Researcher: The target is a DUF2624 family protein from Bacillaceae.

Target sequence: MSNFLKEMIQKKLSQLSADELLHYAGQYGFSLDAREAQQIVMYVKQNNVDPFSANGREKMLRELAKITDIQTAKKAQKLFNELIQSYGLSHLFE

Starting minibinder sequence: SEAKILASIAIVLLEALKEAERIVAGRDPELYRDVRRIRKAFIRYLLRLKGGSREEMERHLRQ

Computed backbone of the complex, before any changes:
């Protein structure tokens, strides 16, 4: 079950373009410019992002901390864990 | 700008989940429910990062 979701996400990440990211971000009200979108696309393609595994989340935390700061990265991880727990989704994550 | 990078990763994951949801609709009811629950959790996550209102959150969750 989780392998299907992982494969779909990896496929989407491998096909992502900066133009698509700009389009999606606009739909959710996030303002990105083309330079930011290109940098983010490069990051996600190079890092094989996997939010479903504990190792994948740890890697995402380390890379996010390099781009921002460790406190921002820890806050984002805490919020993610709280939401997954509150919706009873912990069984889908390692 | 730090929130932008995190939000962008969540947006990409959300779009992949929406695609997965379309594929499994009518084919796998348990997986469909799980994917919908994850998708809605990511919508809430995005709005918390952005600082969106409750009404804005509910609008996106209806999609």
């Amino acid at each position: 079950m989780s392998n299907f979701l992982k494969e779909m996400i990896q496929k989407k990440l491998s096909q992502l373009s900066a133009d698509e990211l700009l389009h999606y971000a606009g739909q959710y009200g996030f303002s990105l410019d083309a330079r930011e979108a290109q940098q983010i696309v490069m990051y996600v393609k190079q890092n094989n992002v996997d939010p479903f595994s504990a190792n994948g989340r740890e890697k995402m935390l380390r890379e996010l901390a390099k781009i921002t700061d460790i406190q921002t990265a820890k806050k984002a991880q805490k919020l993610f864990n709280e939401l997954i727990q509150s919706y009873g989704l912990s069984h889908l994550f390692e | 700008s730090e929130a932008k990078i995190l939000a962008s990763i969540a947006i990409v994951l959300l779009e992949a989940l929406k695609e997965a949801e379309r594929i499994v609709a009518g084919r796998d009811p348990e997986l469909y429910r799980d994917v919908r629950r994850i998708r809605k959790a990511f919508i809430r996550y995005l709005l918390r990062l952005k600082g969106g209102s409750r009404e804005e959150m509910e609008r996106h969750l209806r999609q």

Modeller: Every structure and binding outcome here is computed rather than measured.

Researcher: Take K4->R + L14->S. Binder K4 forms a salt bridge with target E36, touches L32 and hydrogen-bonds to the S31 backbone, while binder L14 rests on target Y28. What happens?

Modeller: The design ranks level with the start, which remains the reference. Arginine keeps the charge and those contacts, and serine hydrogen-bonds to Y28, perhaps offsetting the lost packing.

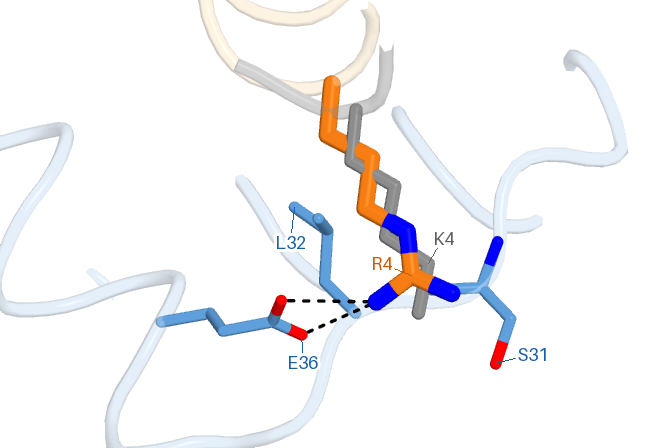
K4->R beside target S31, L32 and E36, with the old side chain gray, the new one orange and target residues blue. The close-ups each come from a single predicted structure, whose polar contacts are dashed; a bond that most other predictions lack is treated as absent in the text.

Researcher: What about V35->A, where the valine in helix 2 touches target L5?

Modeller: Predicted binding is essentially unchanged. Alanine still reaches L5, so a small side chain seems sufficient.

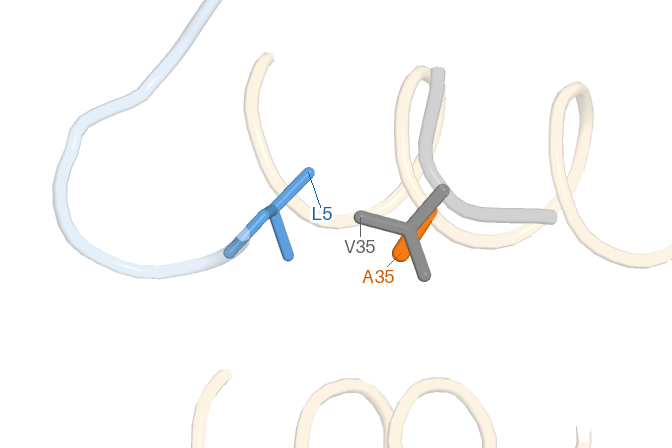
V35->A beside target L5.

Researcher: And L6->K + R44->M? Binder L6 contacts target L64 and A76, and binder R44 lies against target Y87 and hydrogen-bonds to it.

Modeller: This scores alongside the reference. Lysine keeps A76 but loses L64, and methionine touches Y87 without the hydrogen bond, which may therefore be dispensable.

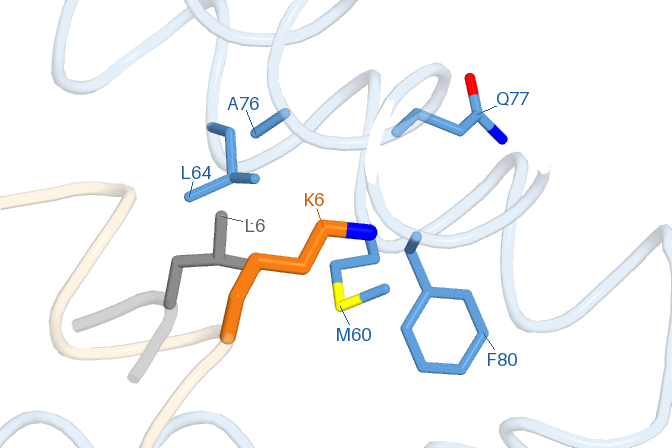
L6->K near target M60, L64 and A76.

Researcher: Binder I38 sits against target L89 and L92. How does I38->F fare?

Modeller: It ranks about the same. The ring reaches target F52, I84, L89 and F93, but losing L92 and some contacts elsewhere may cancel any gain.

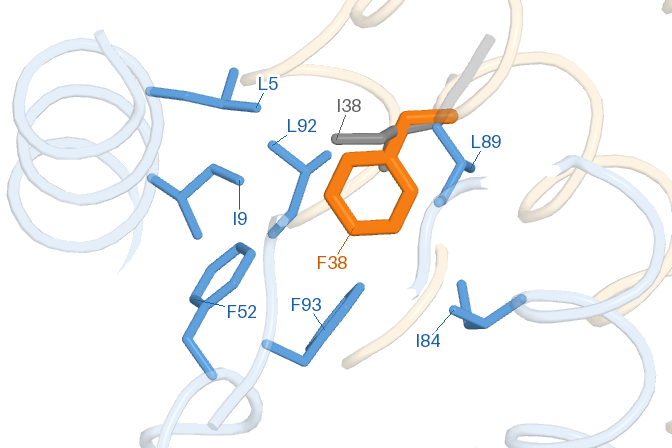
I38->F among target F52, I84, L89, L92 and F93.

Researcher: In L13->F + R48->I, the old leucine touches target I9 and P51, and the arginine touches target L79. Any difference?

Modeller: No real change is predicted. Phenylalanine adds target L13 and V49, and isoleucine keeps L79. Touching more residues need not mean fitting better.

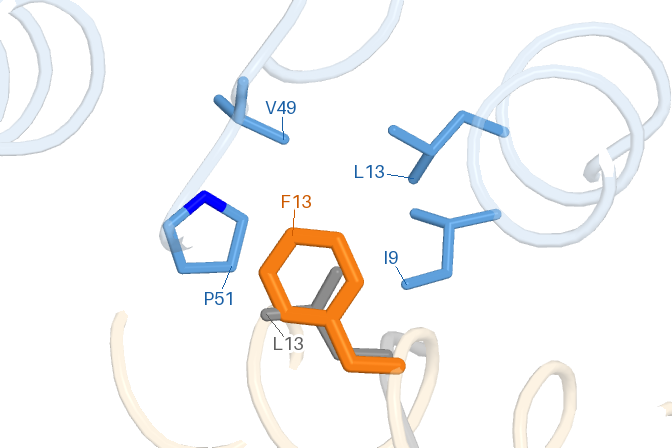
L13->F near target I9, L13, V49 and P51.

Researcher: What of A41->V + F42->V? Binder A41 meets target Y87, and binder F42 meets target F80.

Modeller: The pair is roughly neutral in silico. V41 adds target L83 and L89, while V42 has no stable partner, so a gain and a loss may balance.

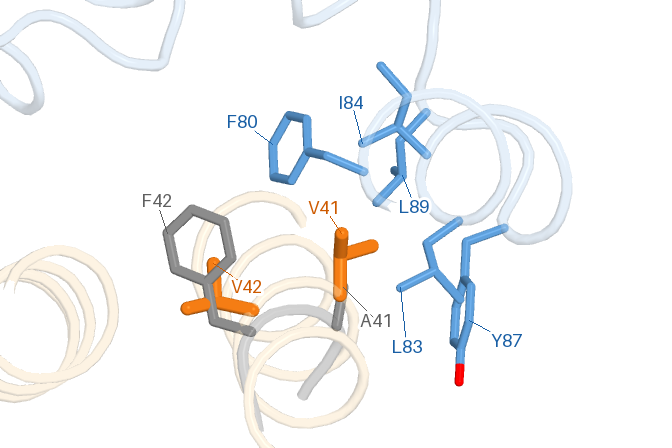
A41->V + F42->V near target F80, L83, Y87 and L89.

Researcher: In helix 1, I9 contacts target Y43 and M60, and I11 contacts target Y24, A25 and Y28. What does I9->L + I11->M do?

Modeller: The ranking hardly moves. Leucine only grazes target L13, V44 and M60, while flexible methionine keeps the old partners and adds target F30, possibly compensating.

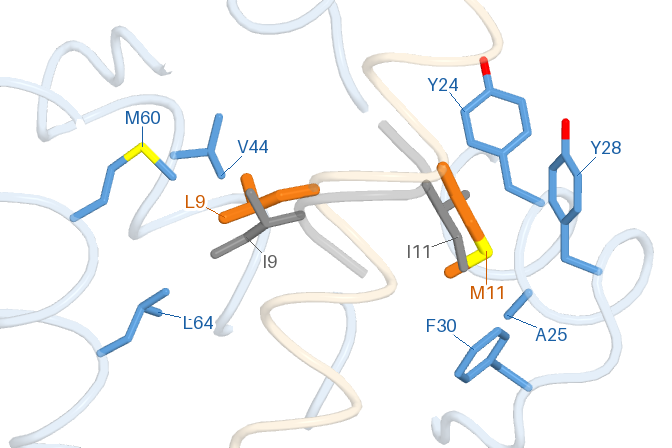
I9->L + I11->M near target Y24, Y28, F30, V44 and M60.

Researcher: And I11->W, at that same patch of target Y24, A25 and Y28?

Modeller: It underperforms in silico, so the start is still the reference. No reliable bound arrangement emerges. The rigid indole may be too large for the patch, but there are no contacts to confirm that.

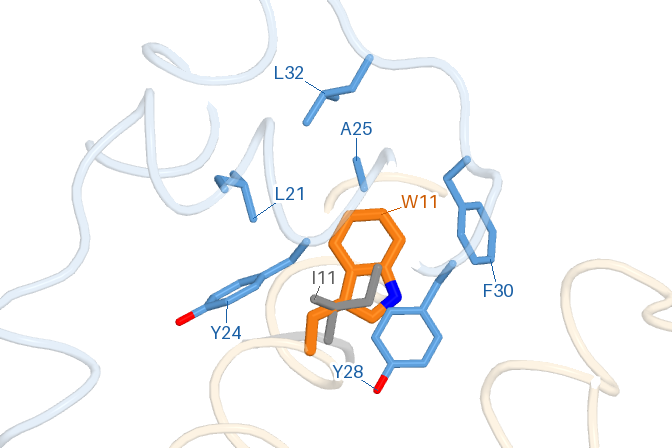
I11->W with target Y24, A25, Y28 and F30.

Researcher: Consider E2->A + V35->T. Binder E2 touches target T68 and T72 and lies near D69, while binder V35 touches target L5.

Modeller: This design outperforms the start in silico and becomes the reference. Alanine keeps T68, and threonine only brushes L5. Removing a negative charge near acidic D69 plausibly relieves repulsion, although neither mutation is isolated.

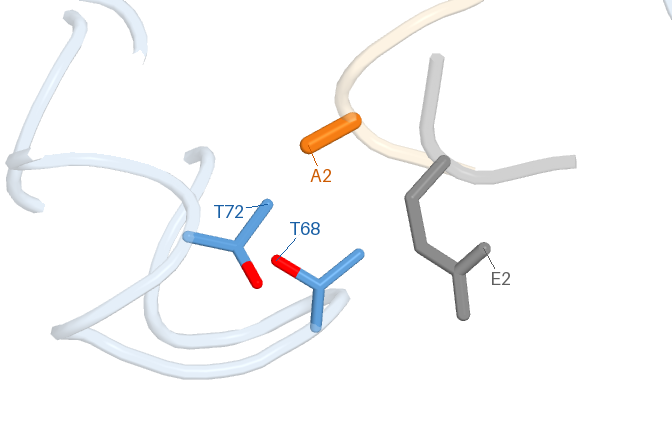
E2->A beside target T68 and T72.

Researcher: In this reference, K4 lies against target L32 and E36, with a salt bridge to the latter. What about K4->Y?

Modeller: It is predicted to impair binding. Tyrosine contacts target F30 and L32 but loses the salt bridge. Since arginine is tolerated in the earlier pair, positive charge probably matters here.

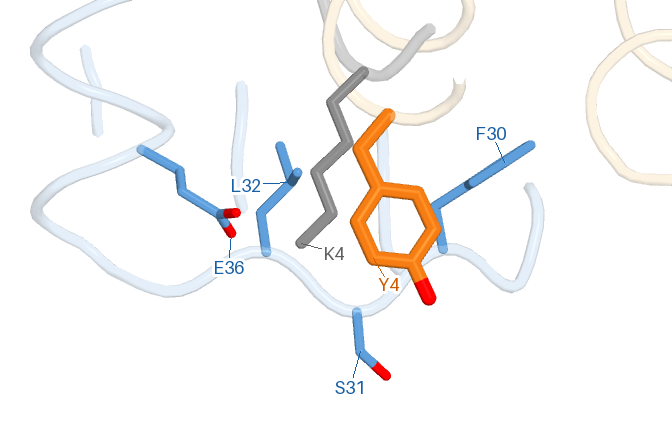
K4->Y near target F30, L32 and E36.

Researcher: How about A16->W + L31->M? Binder A16 faces target I9 and K12, and binder L31 touches target F4 and L5.

Modeller: The design scores below the reference. Tryptophan adds target L13 and L16, and methionine adds target S2, but binder V12 loses target L13 and binder A20 loses F4. The indole may displace its neighbours, though either mutation could be responsible.

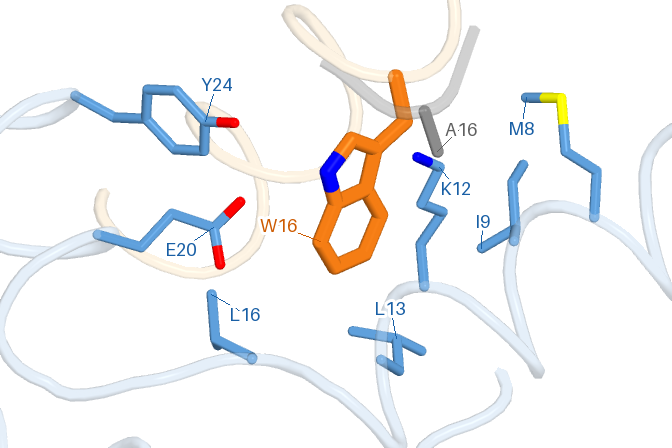
A16->W among target I9, K12, L13 and L16.

Researcher: With S8->L + K18->E, the old serine sits against target L21 and I40, and the lysine skims target Y28. What follows?

Modeller: A weaker binder is expected. Leucine adds target A25 and L32, but binder I11 loses A25, which suggests crowding. Glutamate makes no lasting contact, and its charge reversal could also contribute.

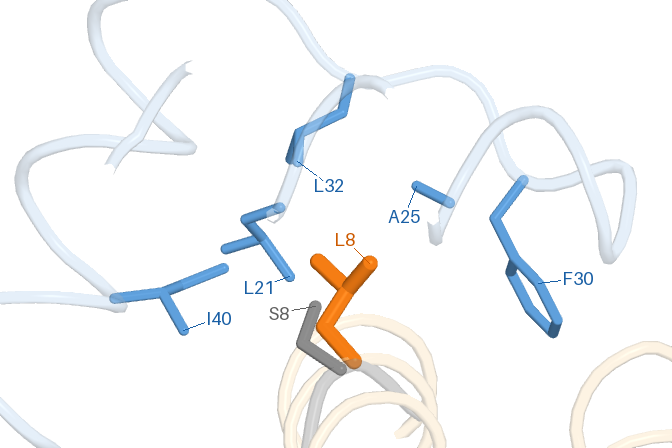
S8->L among target L21, A25, L32 and I40.

Researcher: Binder R44 now touches target L83 and Y87, hydrogen-bonding to the tyrosine. Does R44->I matter?

Modeller: It roughly ties with the reference, so arginine stays. Isoleucine touches both residues without the hydrogen bond, suggesting that nonpolar contact is enough to hold the ranking.

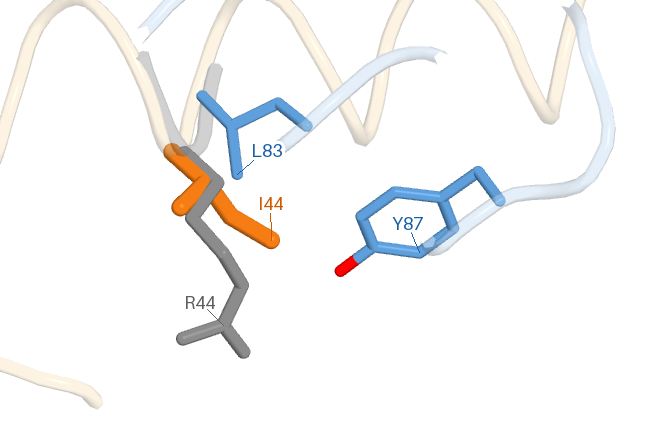
R44->I beside target L83 and Y87.

Researcher: What about L13->I, where the binder's leucine contacts target I9 and P51?

Modeller: It ranks higher and is carried forward. Isoleucine rests on target I9, and binder R37 gains a hydrogen bond to the backbone of target G88. Branching nearer the backbone may seat the helices better, but the local contacts do not explain the gain.

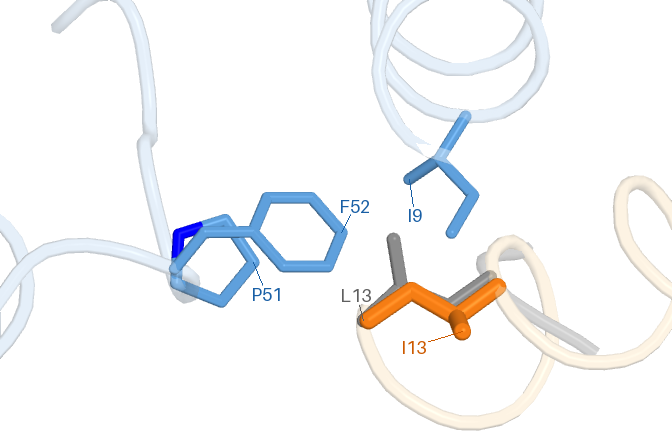
L13->I near target I9, P51 and F52.

Researcher: Then I13->F, replacing that isoleucine against target I9?

Modeller: This scores below the new reference. The ring again reaches target I9, L13, V49 and P51. Together with the earlier neutral pair containing phenylalanine, this suggests that shape matters more than reach here.

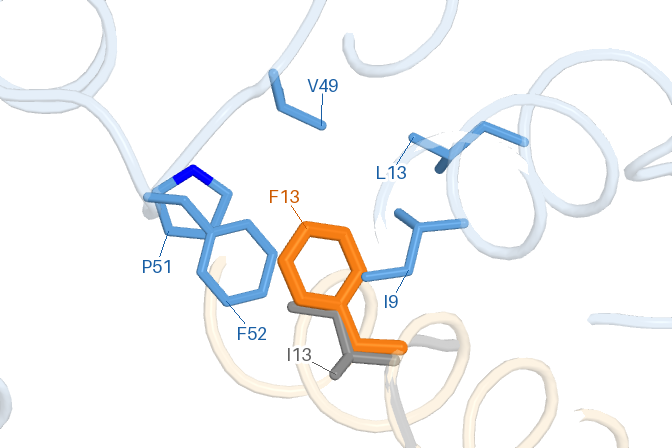
I13->F near target I9, L13, V49 and P51.

Researcher: Binder L14 leans on target Y28. How does L14->I compare?

Modeller: It is predicted to improve binding and joins the reference. Isoleucine only grazes Y28, while binder S53 gains a backbone-to-backbone hydrogen bond with that residue and binder K4 regains its bond to target S31. The benefit may come from a shift in seating.

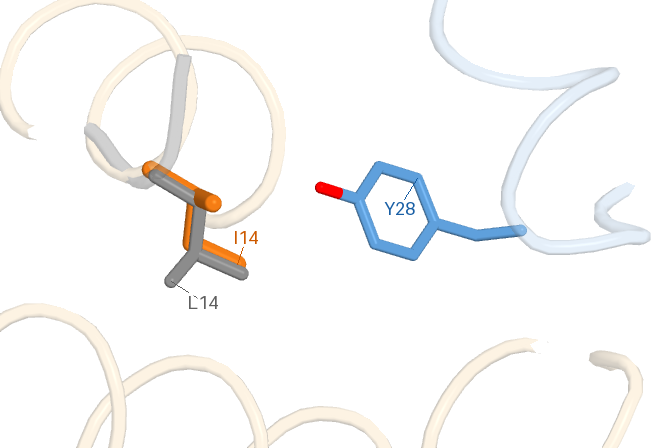
L14->I beside target Y28.

Researcher: And E19->W? The glutamate touches target M8 and forms a salt bridge with target K12.

Modeller: That design ranks lower. Tryptophan keeps M8 but cannot pair with the lysine's charge as glutamate does, which is the likely cost.

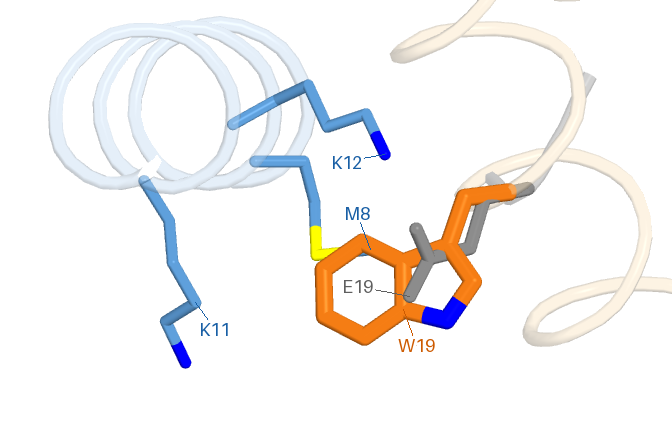
E19->W near target M8, K11 and K12.

Researcher: Take R44->T + L47->F. Binder R44 contacts and hydrogen-bonds to target Y87, while binder L47 has no consistent target partner.

Modeller: This is expected to be a stronger binder, and it becomes the reference. Threonine touches target L83 and Y87 and keeps the hydrogen bond, while phenylalanine lightly meets target Y28. A compact side chain with both methyl and hydroxyl groups may suit position 44, but the credit belongs to the pair.

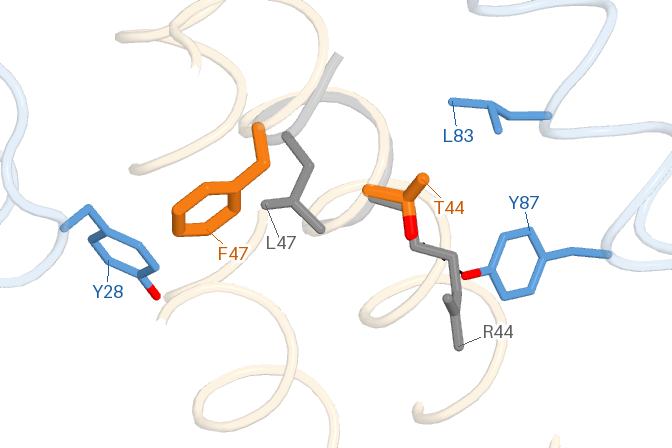
R44->T + L47->F with target Y28, L83 and Y87.

Researcher: What does S8->N do, given the serine's contacts with target L21 and I40?

Modeller: Predicted binding stays about level, so serine remains. Asparagine keeps both and adds target L32, suggesting room for a modest polar side chain.

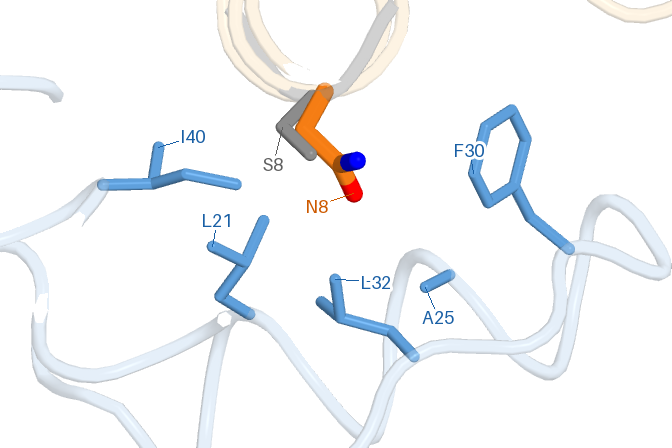
S8->N among target L21, L32 and I40.

Researcher: Which design is best overall?

Modeller: The one carrying E2->A + L13->I + L14->I + V35->T + R44->T + L47->F. It ranks far above the start, and its interface is predicted with confidence.

Final sequence: SAAKILASIAIVIIEALKEAERIVAGRDPELYRDTRRIRKAFITYLFRLKGGSREEMERHLRQ

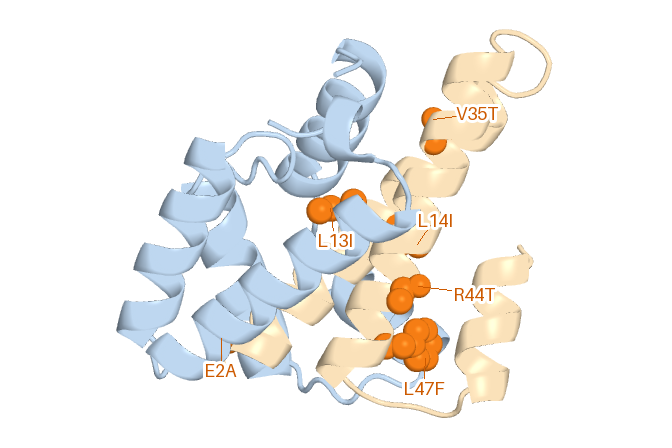
The final complex, with the target pale blue, the binder pale orange and side chains that differ from the start as orange spheres.

Researcher: What does this target want from a binder?

Modeller: The predictions favor a largely hydrophobic face built from helices 1 and 2. In helix 1, I5, L6 and I9 cover target Y43, V44, M60 and L64. Binder I11 meets target Y24, Y28 and F30, and binder I13 meets target I9 and P51. In helix 2, I38, F42, T44 and Y45 cover the target's nonpolar and aromatic residues from L79 to F93.

Isoleucine is preferred at binder positions 13 and 14. Charges are best kept complementary, positive at 4 for target E36 and negative at 19 for target K12. Alanine at 2 and threonine at 44 are favored too, though only shown alongside T35 and F47 respectively.

The predictions disfavor trading either salt bridge for an aromatic ring, or putting tryptophan at 11 or phenylalanine in place of I13. Positions 8 and 16 are probably best kept small, although that evidence comes from paired mutations. Larger side chains often touch more of this target without ranking any higher.